Biochemist: A lysine sits on a helix just beyond a pair of aspartates, in the site this antibody Fv faces. The target is an antibiotic biosynthesis monooxygenase from an uncultured delta proteobacterium.

Target sequence: MLAVSVLIEVYPEFIEQFMKAALRHANNTCAKEEGCLGFAVHRHENDPNRFFFYETYRSRKDFDDVHKVAPYLAEYNTLTAPWTKSKEILVWDGVSPDQKT

Starting Fv: VH: EVQLQESGPSLVKPSQTLSLTCSVTGDSVSRGAWSWIRKFPGNKLEYMGYIEASGEAYYHPSLKSRISITRDTSKNQHYLQLSSVTTEDTATYYCANATLEYWGEGTLVTVSA VL: DIVLTQSPATLSVTPGDSVSLSCRASQSIFKDLHWYQQKSHESPRLLIKYASQLLSGIPSRFSGSGSGTDFTLSINSVETEDFGMYFCQQDLVLPFTFGGGTKLEIK

Structural biologist: Every structure and binding change here is computed, with nothing measured. Numbering is sequential along each chain. Antibody residues carry VH or VL, and the others belong to the target.

Biochemist: What does VL V93D do?

Structural biologist: Predicted binding is far weaker. The valine rests against target N77 and T78, whereas the variant has no reliable bound arrangement. Pressing a charge against this neutral stretch of helix is probably costly.

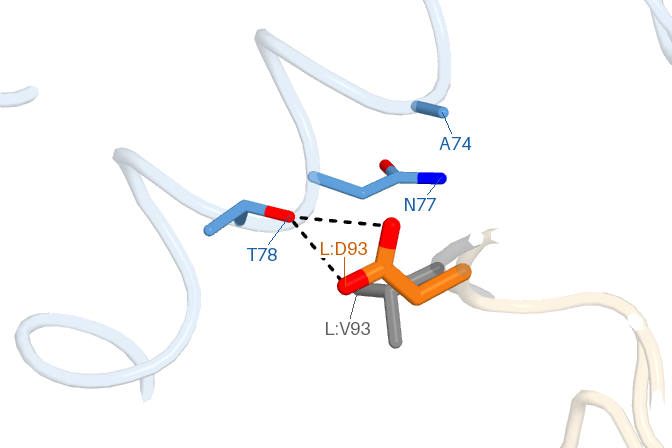
VL V93D near target A74, N77 and T78, with the old side chain gray, the new one orange and target residues blue. Dashes in these pictures mark polar contacts in a single prediction; the discussion ignores those that don't recur across predictions.

Biochemist: And VL D91Y?

Structural biologist: Predicted affinity decreases sharply. The aspartate forms a salt bridge with K68, the lysine you mention. The variant cannot be placed with confidence, plausibly because tyrosine removes that lysine's countercharge and adds bulk.

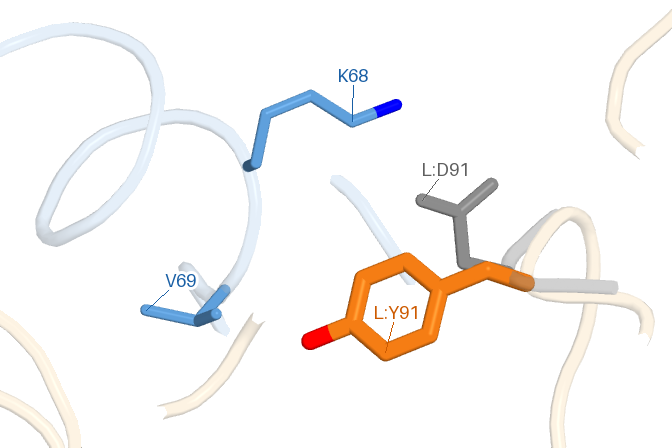
VL D91Y beside target K68 and V69.

Biochemist: What about VL K31Y/L92T?

Structural biologist: It gives much weaker predicted binding, again without a dependable complex. Originally, VL K31 pairs with E88, while VL L92 touches N77 and hydrogen-bonds to it through its backbone. Losing the charge pair or the leucine's bulk could matter, but the effects are not separable.

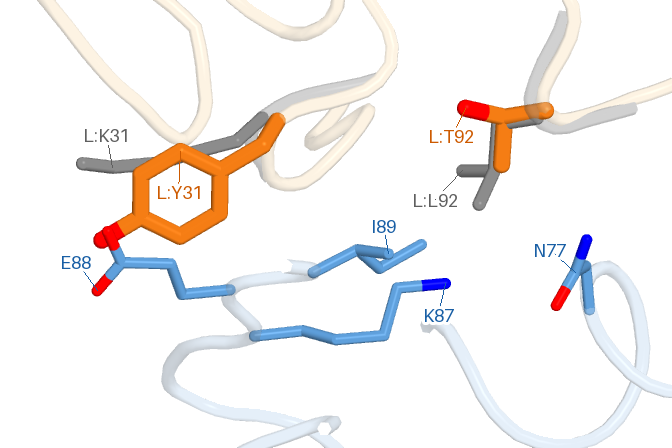
VL K31Y/L92T laid onto the earlier design's pose, with target N77, K87, E88 and I89.

Biochemist: How does VH R31W fare?

Structural biologist: Predicted affinity is about the same. Arginine only grazes K61 and D65, while tryptophan lies against K61 and D62, and VH A33 and VH N97 gain hydrogen bonds to D65. These contacts bring no clear benefit, so the starting design remains the baseline.

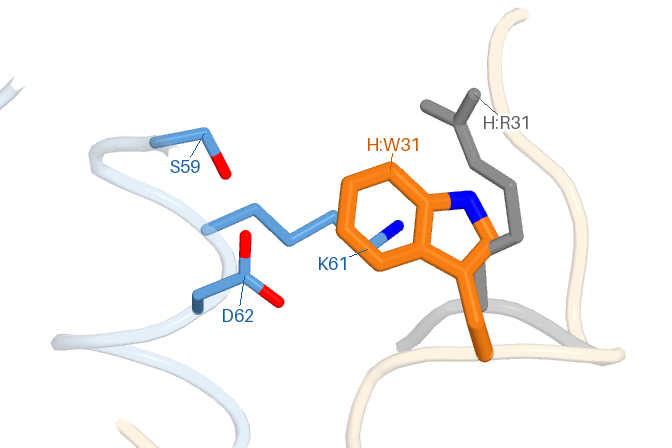
VH R31W near target S59, K61 and D62.

Biochemist: What happens with VH E52Q/A98P?

Structural biologist: Predicted binding is stronger, and this becomes the baseline. Either residue at VH 52 just brushes V69, A70 and P71, and either at VH 98 contacts V69, so the contacts don't explain the gain. Proline may stiffen CDR-H3, or removing a charge may help, but neither mutation can take the credit alone.

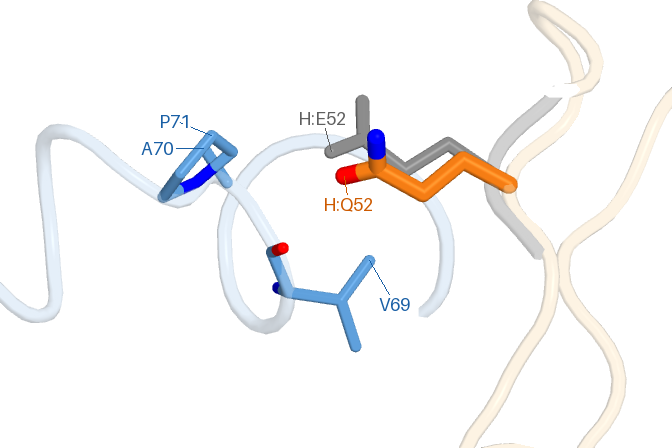
VH E52Q beside target V69, A70 and P71.

Biochemist: And adding VH G32Y?

Structural biologist: Predicted affinity increases, and the tyrosine is kept. Glycine hardly reaches K61 and D65, whereas the ring settles against both and against V66, apparently filling vacant space along the helix. VH D27 also gains contact with K61, and VH A33 trades its packing against D65 for a hydrogen bond between their backbones. The gain comes despite VH R31 now lying near the like-charged R58.

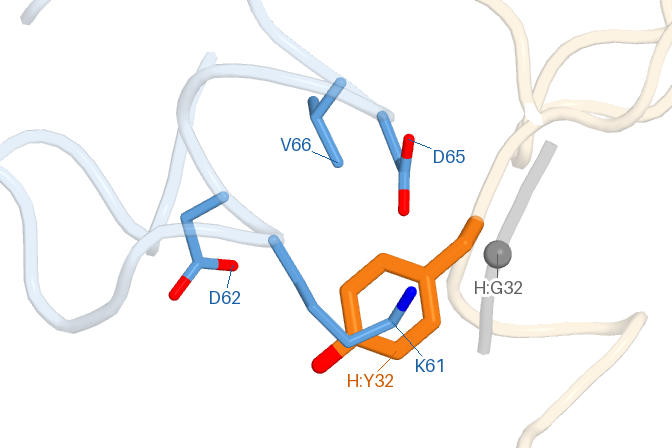
VH G32Y with target K61, D62, D65 and V66.

Biochemist: What does VL V93L do on that background?

Structural biologist: It strengthens predicted binding and joins the baseline. Both side chains lean on N77, and VL L94 actually loses contact with A74. Leucine may fit the surface more closely, but the contacts don't establish that.

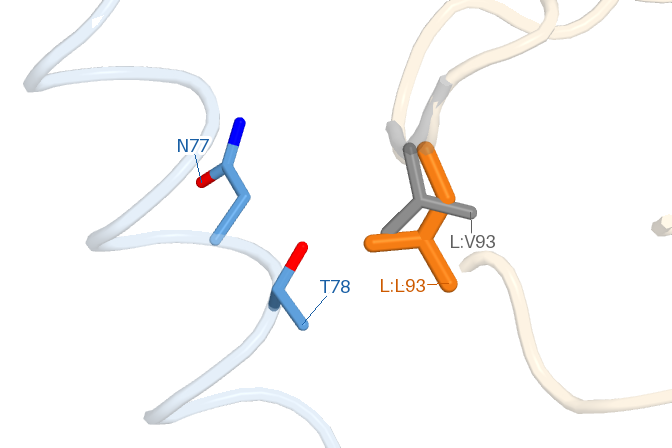
VL V93L beside target N77 and T78.

Biochemist: How about VH Y32D?

Structural biologist: Predicted binding is weaker. Aspartate finds no lasting contact where the ring covers K61, D65 and V66, and the backbone hydrogen bond from VH A33 disappears. A short acid probably suits the neighborhood of D62 and D65 poorly.

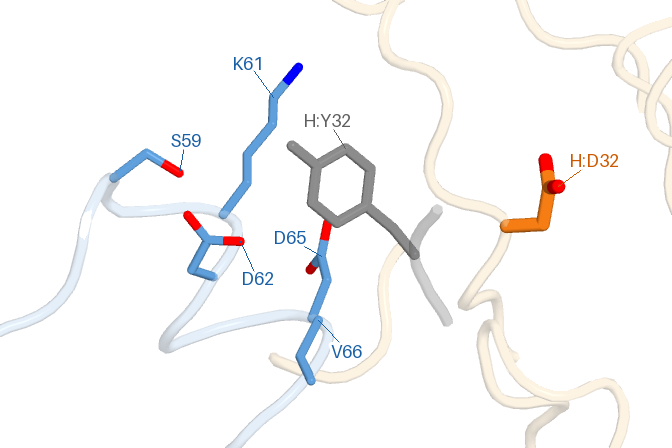
VH Y32D near target S59, K61, D62, D65 and V66.

Biochemist: And the charge reversal VH D27R?

Structural biologist: Predicted affinity is essentially unchanged, so aspartate stays. It forms a salt bridge with K61 but sits near the negative D65. Arginine pairs with D65 instead while still touching K61, which looks like an even trade.

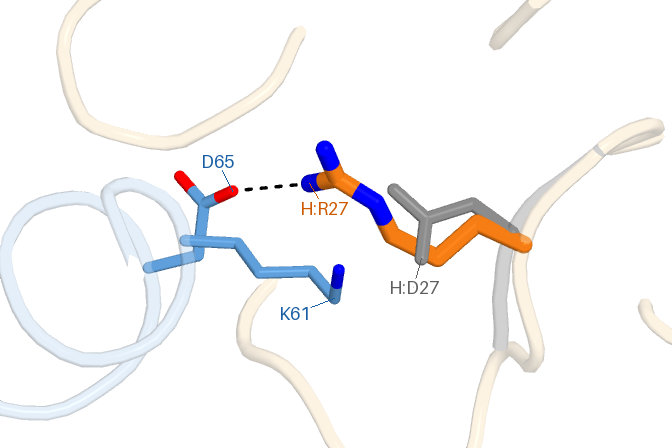
VH D27R with target K61 and D65.

Biochemist: What comes of VL L92D?

Structural biologist: A large decrease in predicted affinity. The backbone hydrogen bond to N77 survives and a salt bridge to K87 appears, but leucine's packing against N77 is lost. K87 already has VL D32 as a partner, so another acid may not repay the cost of shedding its water.

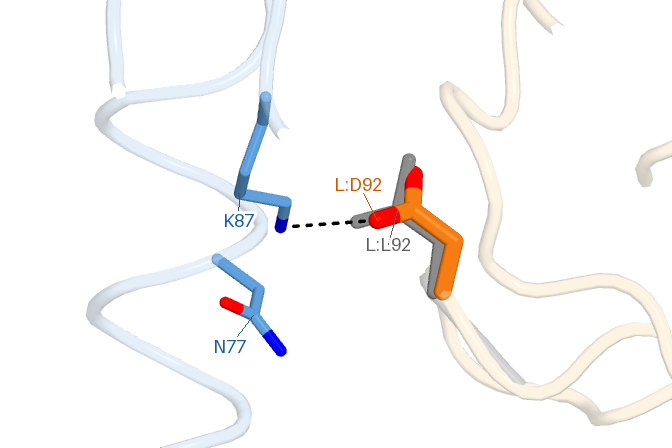
VL L92D near target N77 and K87.

Biochemist: What about VL F30W?

Structural biologist: Predicted binding is far weaker. Phenylalanine nestles among A81, T84, K85, S86 and K87. Tryptophan keeps most of that and hydrogen-bonds to the K85 backbone, but VL L92 no longer lies snugly against N77. The larger ring may displace the neighboring loop, though the contacts hardly account for so large a loss.

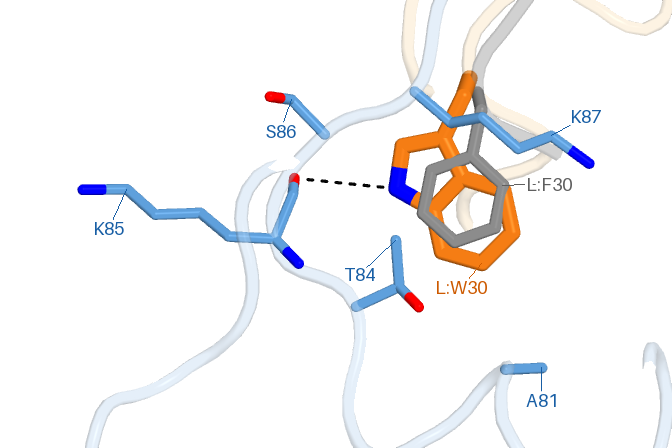
VL F30W among target A81, T84, K85, S86 and K87.

Biochemist: And the combination VH D27N/VL L93V?

Structural biologist: Predicted affinity decreases. Asparagine replaces the salt bridge to K61 with a hydrogen bond and removes the like charge near D65, while valine still touches N77. Undoing the earlier leucine gain may be enough to explain this, so the asparagine's own effect is uncertain.

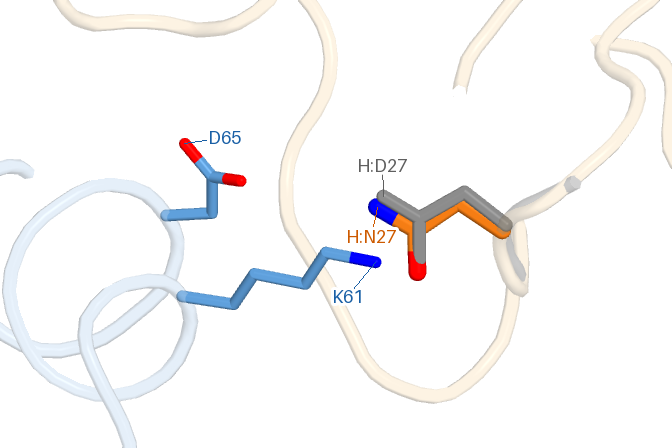
VH D27N beside target K61 and D65.

Biochemist: How does VH Y32V/VL L93P compare?

Structural biologist: Its predicted binding is much weaker than the baseline's. Valine retains only D65 among the tyrosine's partners, and proline loses the leucine's contact with N77. New hydrogen bonds from VH Y50 and VH Q52 to the V69 backbone don't make up the difference. Either mutation could contribute, and proline might also distort CDR-L3.

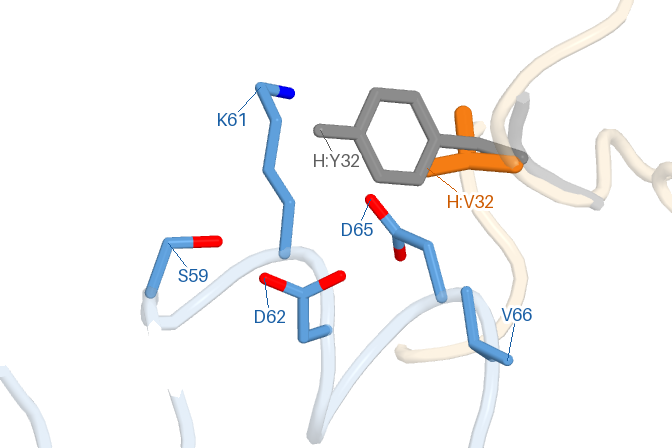
VH Y32V near target S59, K61, D62, D65 and V66.

Biochemist: What does VL D91E change?

Structural biologist: Predicted affinity holds roughly level, and the baseline stands. Glutamate preserves the salt bridge to K68, although packing slips between VL Y50 and target V91 and between VL L92 and N77. Alongside the tyrosine variant, this suggests that charge matters more here than exact length.

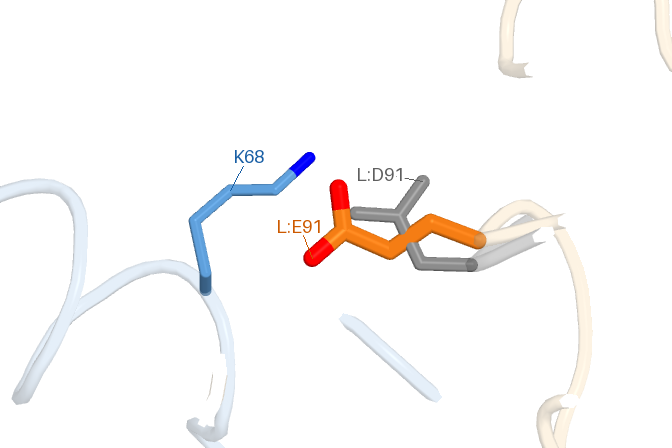
VL D91E with target K68.

Biochemist: And VH N97Y?

Structural biologist: That weakens predicted binding. Asparagine touches D65 and hydrogen-bonds to it. Tyrosine touches both K61 and D65 but bonds to K61 instead. VH T99 picks up a bond to D65 yet loses contact with K68, and VH D27 loses its packing against K61, so the ring may crowd its neighbors.

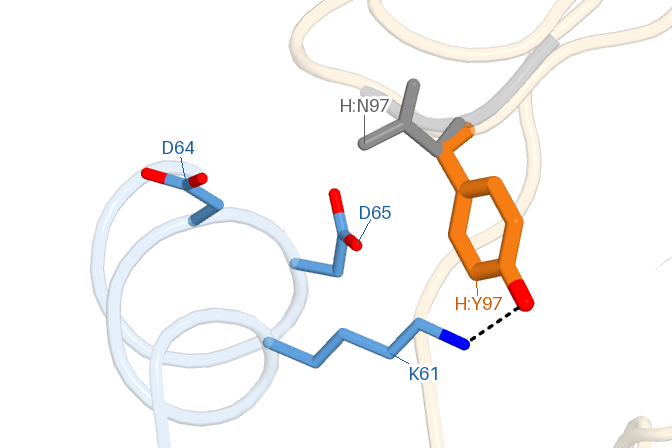
VH N97Y near target K61, D64 and D65.

Biochemist: What about VL L93Y?

Structural biologist: Predicted affinity decreases steeply. Tyrosine reaches A81 in place of N77, and VL F30 loses touch with K85. The ring seems too long for the space leucine occupies.

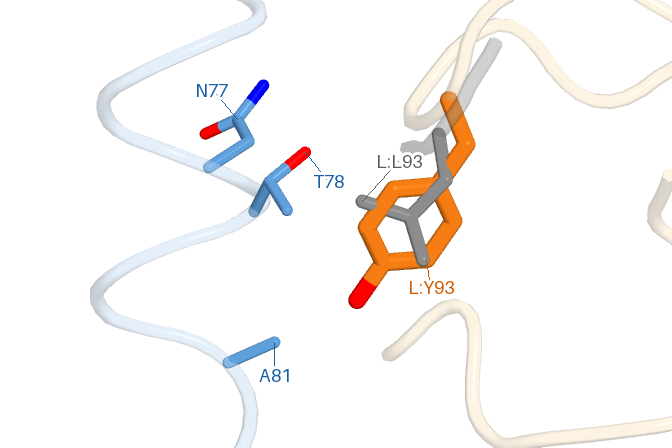
VL L93Y with target N77, T78 and A81.

Biochemist: And VL Q53V?

Structural biologist: There is no appreciable change in predicted binding, and glutamine is retained. It hydrogen-bonds to the backbone of target I89 and V91 and rests against L90. Valine makes no persistent contact, and VL Y50 loses its contact with V91. Perhaps those hydrogen bonds are worth little more than bonds to water.

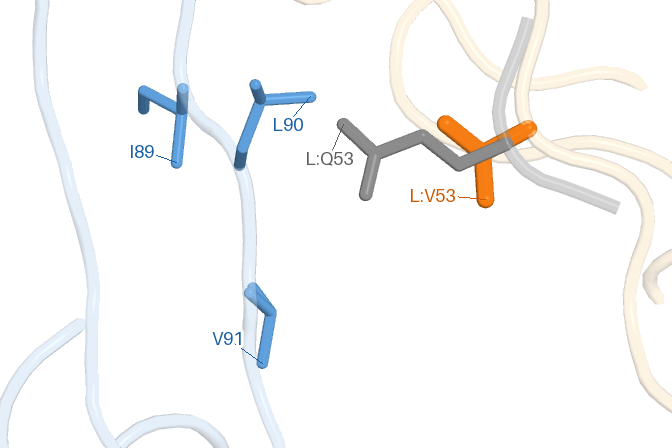
VL Q53V beside target I89, L90 and V91.

Biochemist: Which design is best overall?

Structural biologist: The one carrying VH G32Y/E52Q/A98P and VL V93L. Its predicted binding is far stronger than the starting design's, and its interface is modelled with confidence.

Final sequence: VH: EVQLQESGPSLVKPSQTLSLTCSVTGDSVSRYAWSWIRKFPGNKLEYMGYIQASGEAYYHPSLKSRISITRDTSKNQHYLQLSSVTTEDTATYYCANPTLEYWGEGTLVTVSA VL: DIVLTQSPATLSVTPGDSVSLSCRASQSIFKDLHWYQQKSHESPRLLIKYASQLLSGIPSRFSGSGSGTDFTLSINSVETEDFGMYFCQQDLLLPFTFGGGTKLEIK

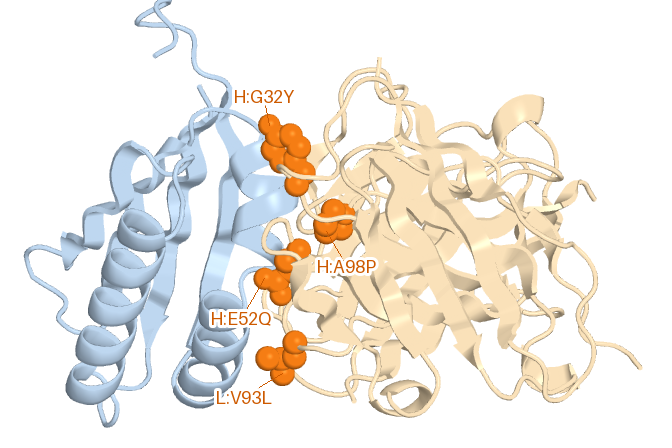
The whole final complex, with the target pale blue, the binder pale orange and side chains that differ from the start as orange spheres.

Biochemist: So what does this target want from a binder?

Structural biologist: Along the helix from K61 to V69, the predictions favor tyrosine at VH 32, a compact hydrogen-bonding asparagine at VH 97, and glutamine at VH 52 together with proline at VH 98. For K68 they favor an acid at VL 91, either aspartate or glutamate. Around N77 they favor leucines at VL 92 and VL 93, with phenylalanine at VL 30 covering the patch from A81 to K87. The salt bridges from VL K31 to E88 and VL D32 to K87 persist, though no variant isolates their value.

VH 27, VH 31 and VL 53 appear more tolerant. The predictions argue against aspartate at VH 32, VL 92 or VL 93, and against bulkier aromatics at VH 97, VL 30, VL 91 or VL 93. On this surface, they generally favor keeping a well-fitted side chain over trading it for a new hydrogen bond or salt bridge.